Interviewer: The target is an enoyl-CoA hydratase/isomerase family protein from Sarcocystidae, with this sequence: MGVRSSESTPRLDGPDGDGVFTLHLGRDENRITRSAIAELHRALDQIERSTGPAACVLCSSGKFFCNGLSITELSSESEEFLRSFQQLLKRLLGFPVPLVAAINGHAFGGGAMLACVCDYRVMRKDRGFLCVNEVLIGLPLTPGMCAVIQSKIDRSLWTSTMLRGQRWTGTEALAARIVDNVAVGDAEVLKTARRLAASVAAFGENRVVYGSIKREIYARELRALDEGNGSAAEFIEQMKGNAPAATPKL

The starting minibinder is: DDDDDEDDRRLNRRIRRRLERILRRVRNGEPDPEVRRDYLIVLIEIVNNNPELPDDILELAMRAIAALRR

Predicted complex (target, then binder):
């Protein structure tokens, strides 16, 4: 519990005896910052250097899985920040080891994208939404961000998901095939995700083959993640500032 | 949990009133880019800090954000 507890504090545990790593995002809002991106890359380096069966569970505790990008960091040096986040998404989407998202709670915006870059999703049934909320807060999606969502959410659901900002519960997401399983409570979500990760860790042993197949599956999405900000550039300019002014009195 | 529900309702009423005030201030646009950015940041934070916001209150935030887009 430190100052700015809303920020993600990534930490890697494992692997366990089945080759399963656990990558924790934190215990509060788990907003993605530049520092969190750097820590996530270091965790991914450790996983890639390992040998033998491997899979990774991406998880959180508390009310949120991930509440998206830090608004503070988005409002300063926005282009570089969004590029670094898109490169993280690219690395995860093409990661040569199975990834399982253990969605314990709210996964919003960039948090929904983190869930979608994983190969599998297990979601808490009784609390939390998966939500691509950019339309609700007046943000366009970059080409890469849009492509990540499209890679895991059926085309018939794109309007409700991205143009209406539907807040998907675990039950709804399971019925829509957005998530692979649901569970009641944080502990059971994590346990179910680890069980799934263990069941697929053998596929991660051949990093070269697993990664090569993912690069073919996601070739379009990986290219889109390199295309920069697209139409989001105008909004990024509106968000830029040198220092935050005092909150308007209202 | 019962206390949480009552706290949520009080919070939602405060957020609604705040959003209504902001919308009234900005419904005809805001020409100053710095003030516009400050309002946009505030509105985005209200929505992001309240993921369970009722749809009707969320719509107020969306309308205020739209008004600030020139």
């Amino acid at each position: 519990m430190g100052v700015r507890s809303s920020e993600s504090t990534p930490r890697l545990d494992g692997p366990d005896g089945d080759g399963v790593f656990t990558l924790h995002l934190g215990r509060d809002e788990n907003r993605i910052t530049r520092s969190a991106i750097a820590e996530l890359h270091r965790a991914l380096d450790q996983i890639e250097r390992s040998t033998g069966p491997a899979a990774c569970v991406l998880c959180s505790s508390g009310k949120f899985f991930c509440n998206g990008l830090s608004i503070t960091e988005l409002s300063s040096e926005s282009e570089e920040f969004l590029r670094s986040f898109q490169q993280l998404l690219k690395r995860l989407l093409g990661f040569p080891v199975p990834l399982v998202a253990a969605i314990n709670g709210h996964a919003f915006g960039g948090g929904a994208m983190l869930a979608c870059v994983c190969d599998y999703r297990v979601m808490r049934k009784d609390r939390g939404f998966l939500c691509v909320n950019e339309v609700l807060i007046g943000l366009p999606l970059t080409p890469g961000m849009c492509a990540v969502i499209q890679s895991k959410i059926d085309r018939s659901l794109w309007t409700s998901t991205m143009l209406r900002g539907q807040r998907w519960t675990g039950t709804e997401a399971l019925a829509a095939r957005i998530v692979d399983n649901v569970a009641v409570g944080d502990a059971e979500v994590l346990k179910t995700a680890r069980r799934l990760a263990a069941s697929v860790a053998a596929f991660g042993e051949n990093r070269v083959v697993y990664g090569s197949i993912k690069r073919e599956i996601y070739a379009r999405e990986l290219r889109a993640l390199d295309e920069g900000n697209g139409s989001a550039a105008e909004f990024i300019e509106q968000m830029k500032g040198n220092a935050p002014a005092a909150t308007p009195k209202l | 949990d019962d206390d949480d529900d009552e706290d949520d309702r009080r919070l939602n009423r405060r957020i609604r009133r705040r959003l209504e005030r902001i919308l009234r201030r900005v419904r005809n646009g805001e020409p100053d880019p710095e003030v516009r950015r400050d309002y946009l940041i505030v509105l985005i934070e209200i929505v992001n800090n309240n993921p369970e916001l009722p749809d009707d209150i969320l719509e107020l935030a969306m309308r205020a954000i739209a008004a600030l887009r020139r």

Designer: All structures and binding effects discussed here come from computer prediction, not laboratory measurement.

Interviewer: The first step is I65W, in the binder's third helix, where the isoleucine rests against target I137. What happens?

Designer: The variant is a far poorer predicted binder, with no reliable placement on the target. Tryptophan is probably too bulky for that spot.

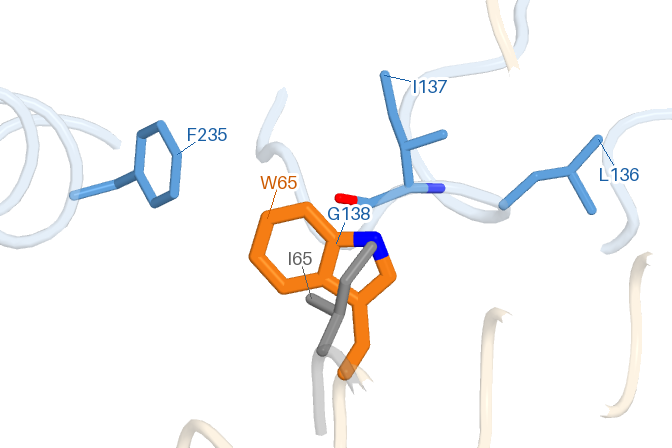
I65W near target L136, I137, G138 and F235, with the old side chain gray, the new one orange and target residues blue. In every panel, a dashed line is a polar contact in that particular model; the discussion ignores those that don't recur across predictions.

Interviewer: What about E45D with D55Q? E45, in the second helix, forms a salt bridge with target R31 and touches I71. D55, in the third, pairs with target R167.

Designer: Together they are expected to hurt badly, and the binding arrangement becomes uncertain. Aspartate shortens one acid's reach and glutamine neutralizes the other, so either bridge could be failing.

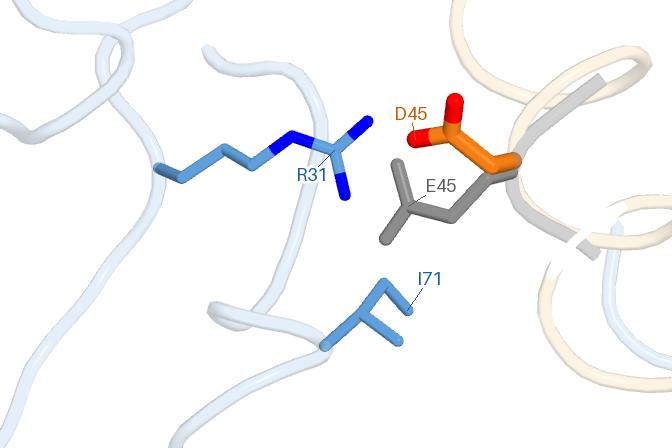
E45D beside target R31 and I71.

Interviewer: Suppose that same bridging glutamate changes through E45N, alongside R70E at the binder's tip, which has no lasting target contact.

Designer: That gives a poorer predicted binder. N45 loses the bridge and only grazes target I71, while E70 stays unengaged. Binder R69 gains contact with target G138, and binder R37 leaves target M239. I suspect the lost bridge, though the pair isn't separated.

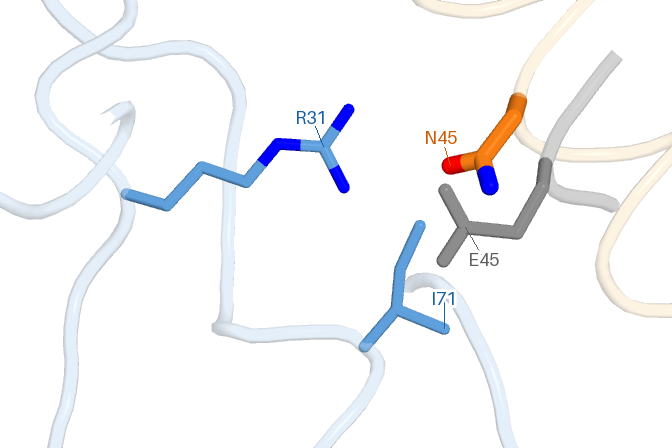
E45N with target R31 and I71.

Interviewer: How does D55T with I65E fare? These replace the partners of target R167 and I137.

Designer: Predicted binding is much poorer, and no convincing complex emerges. Losing a charge pair could explain it, as could putting an acid against a hydrophobic side chain.

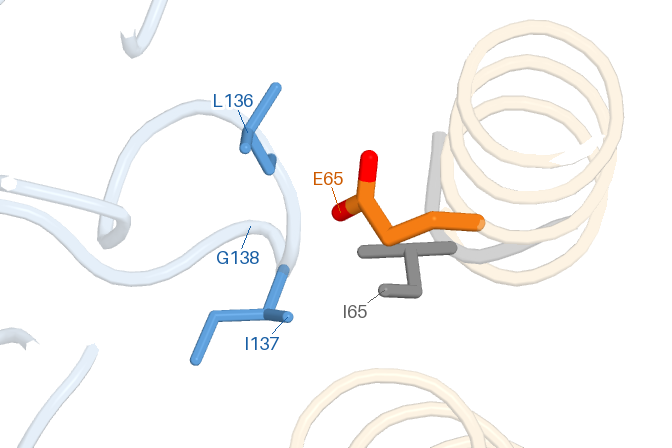
I65E near target L136, I137 and G138.

Interviewer: Next come R18T and I44Y. R18, in the first helix, brushes target T247. I44, in the second, lies against target I71 and I137.

Designer: The pair is expected to hurt greatly, leaving the binder's position unresolved. Tyrosine may crowd the space by those isoleucines, but R18T could contribute.

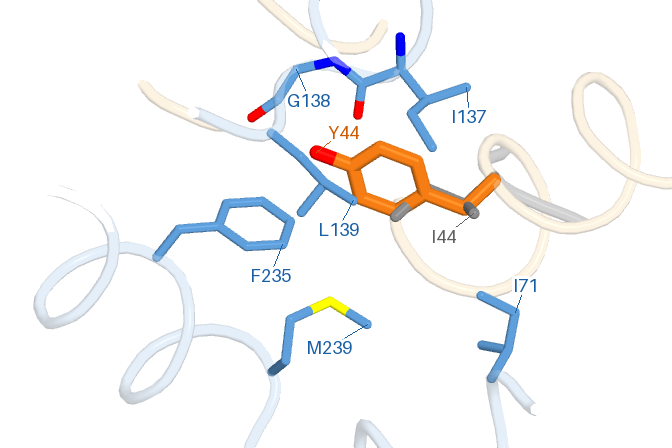
I44Y laid onto the earlier design's pose, near target I71, I137, F235 and M239.

Interviewer: And L53Y with L58V? L53, in the loop between the second and third helices, hydrogen-bonds through its backbone to target R167. L58, in the third helix, contacts target L136.

Designer: This is a much poorer predicted binder, without a dependable fit. Tyrosine might distort the loop, or the shorter valine might fall short of L136.

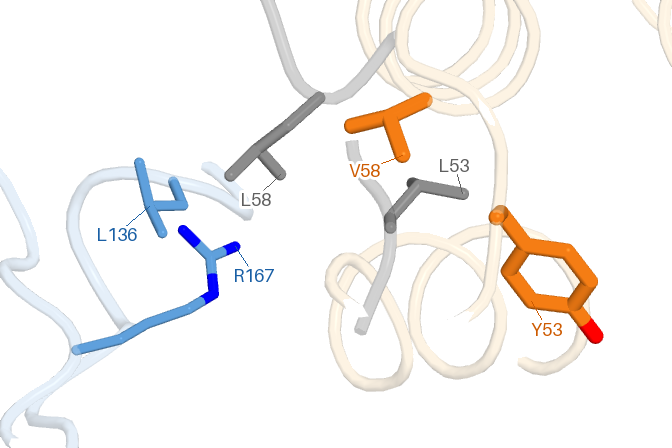
L53Y and L58V with target L136 and R167.

Interviewer: V42N changes a second-helix valine that lightly touches target T247 and P248. Does that matter?

Designer: Predicted binding is essentially unchanged. N42 makes no persistent contact, suggesting those light touches contribute little. The starting sequence remains the working design.

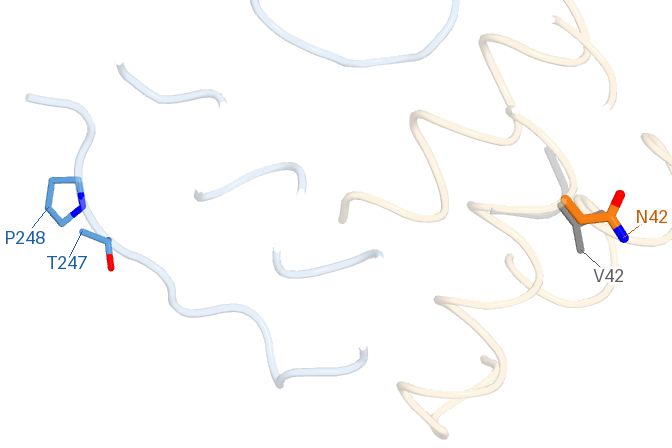
V42N near target T247 and P248.

Interviewer: Take P51V. This loop proline nestles against target F64, H106 and F108, and its backbone hydrogen-bonds to R167.

Designer: It is expected to hurt. Valine keeps all those contacts, although binder R37 loses target M239. The local contacts don't explain the decline; perhaps proline's ring holds the loop in a useful shape.

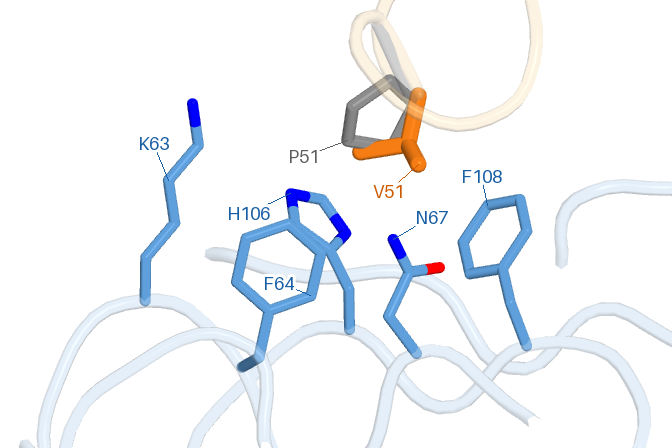
P51V among target F64, H106 and F108.

Interviewer: Its neighbor E52 leans on target H106 and hydrogen-bonds to it. What does E52F do?

Designer: It makes a far poorer predicted binder, with no trustworthy pose. Phenylalanine's side chain cannot supply that hydrogen bond, which may be the cause.

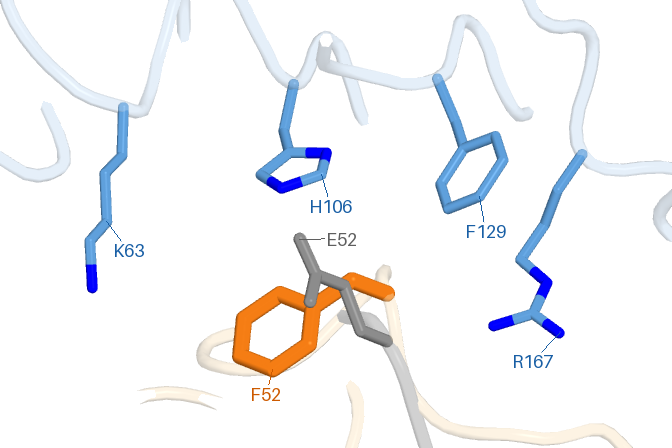
E52F near target K63, H106, F129 and R167.

Interviewer: Now P51L with D55E, replacing the proline at the target's aromatic patch and the aspartate paired with target R167.

Designer: They are expected to hurt severely, and the complex is no longer well defined. Leucine, like valine, lacks proline's constraint, and glutamate keeps the charge but changes its reach. Either could matter.

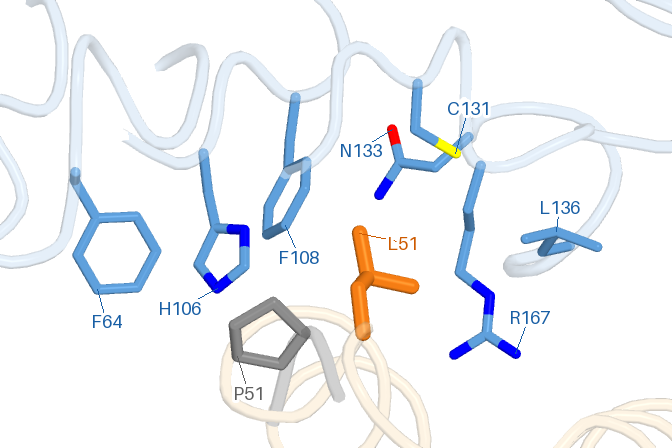
P51L near target F64, H106, F108 and R167.

Interviewer: What about N49R? This second-helix asparagine hydrogen-bonds to target R31.

Designer: The variant is a better predicted binder and becomes the working design. R49 forms a salt bridge with target E29, which plausibly outweighs having its positive charge near R31.

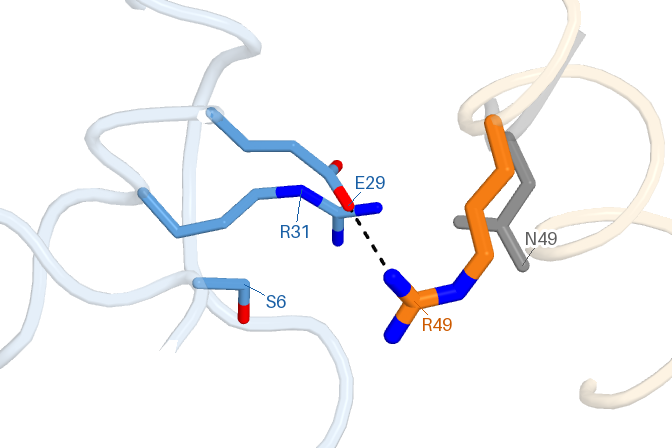
N49R with target E29 and R31.

Interviewer: On that background, E45M replaces the glutamate touching target R31 and I71.

Designer: That is expected to hurt. Methionine still meets I71 but cannot form the bridge. Elsewhere, binder R69 picks up target G138 and binder R37 loses target K240. Alongside the aspartate and asparagine variants, this suggests position 45 needs both charge and length.

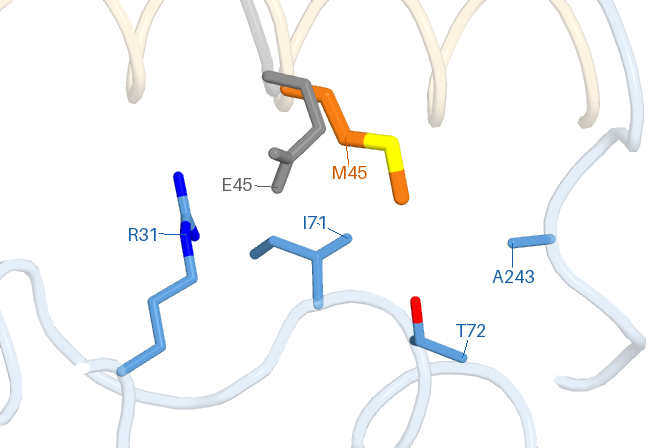
E45M beside target R31 and I71.

Interviewer: And E52P, at the loop glutamate bonded to target H106?

Designer: Predicted binding becomes far poorer, with no credible placement. Proline might strain the loop, but it shares with phenylalanine the loss of that hydrogen bond, the simpler explanation for both.

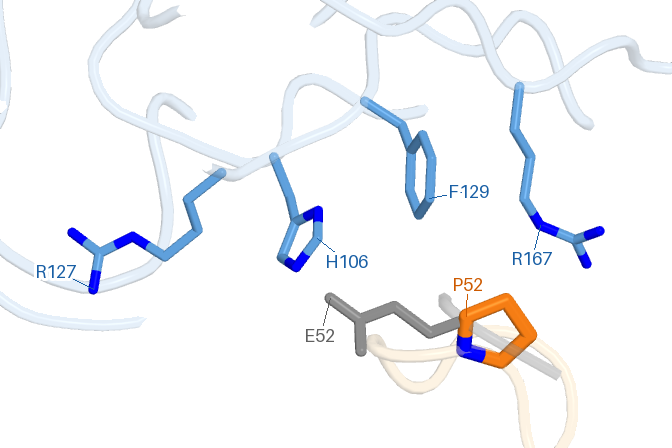
E52P near target H106, F129 and R167.

Interviewer: Consider N48I with R69Q. N48, in the second helix, hydrogen-bonds to target N133 and, through its backbone, to N67. R69, in the third, now hydrogen-bonds to target Q238 and the backbone of G138.

Designer: The pair is expected to help, and both enter the working design. I48 keeps the N67 bond and trades the N133 bond for close contact with target R31, I71 and I137. Q69 loses Q238 but keeps its bond to G138 and settles against it. Extra hydrophobic contact is a plausible reason, though neither substitution can be credited alone.

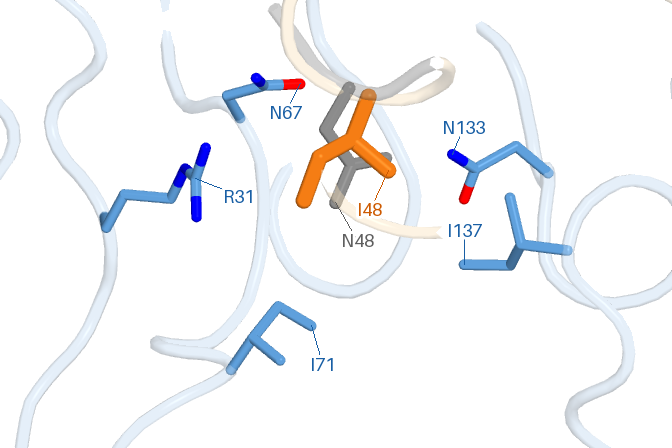
N48I among target R31, N67, I71, N133 and I137.

Interviewer: A64T changes a third-helix alanine with no regular target contact. What follows?

Designer: It is expected to make little difference, probably because threonine doesn't engage the target either. It isn't kept.

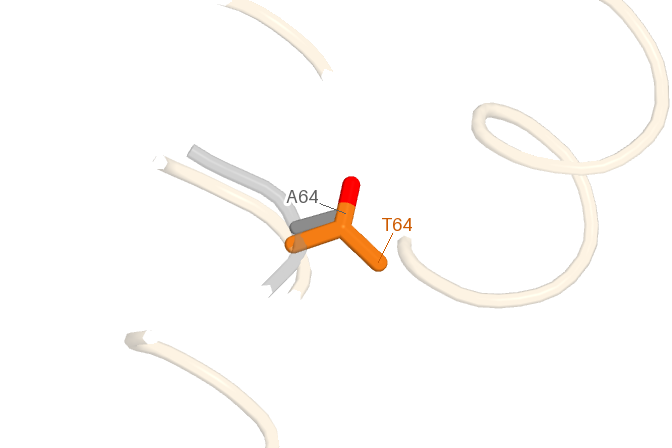
A64T, with no target residue close enough to draw.

Interviewer: And P33E, in the second helix, where the proline also makes no sustained contact?

Designer: The result is neither a better nor a poorer predicted binder. E33 stays off the target, and binder I41 gains contact with target I71 without evident benefit. The working design stands.

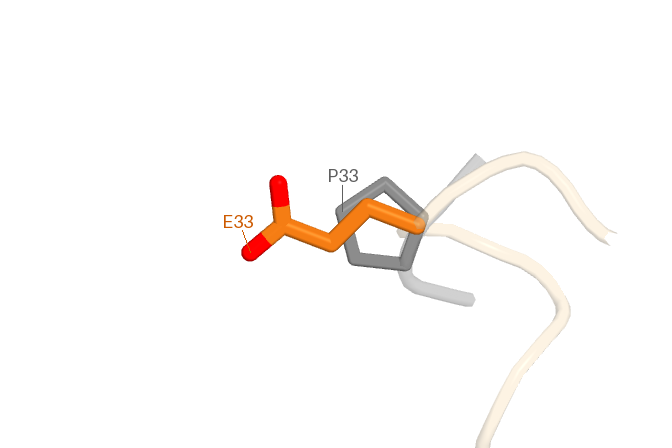
P33E, with no target residue near enough to show.

Interviewer: Which design comes out best overall?

Designer: The one carrying N48I, N49R and R69Q, a far better predicted binder than the start, with a confidently modelled interface. Its sequence is: DDDDDEDDRRLNRRIRRRLERILRRVRNGEPDPEVRRDYLIVLIEIVIRNPELPDDILELAMRAIAALQR

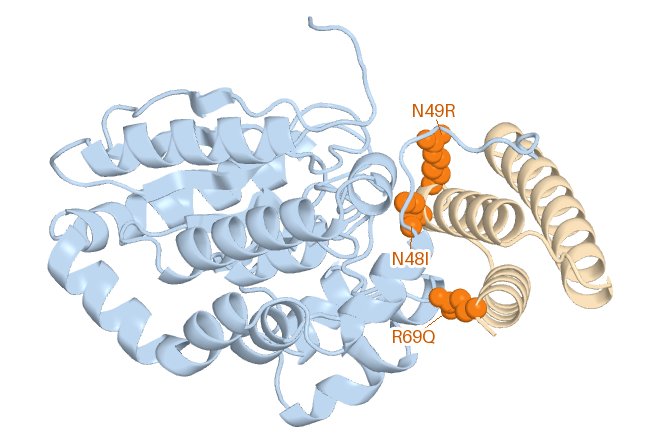
The final complex, with the target pale blue, the binder pale orange and side chains differing from the start as orange spheres.

Interviewer: What does this target want from a binder?

Designer: The predictions favor aliphatic side chains against target I71, L136 and I137, supplied by binder I44, V47, I48, L58, M62 and I65. Around them, they favor glutamate at 45 for target R31, proline at 51 for the aromatic patch, and glutamate at 52 for target H106. Aspartate at 55 pairs with target R167, though it never changes alone. Glutamine at 69 suits target G138, with its benefit inseparable from that of I48. Arginine at 49 is favored too, but its bridge to target E29 is absent from the final model while it remains near R31, so that explanation is tentative.

They argue against tryptophan at 65, removing the acids at 45 or 52, and replacing P51. Paired substitutions also suggest caution with an aromatic at 44 or 53, a shorter residue at 58, or a charge at 65. The substitutions at 33, 42 and 64 appear tolerated but offer no predicted gain.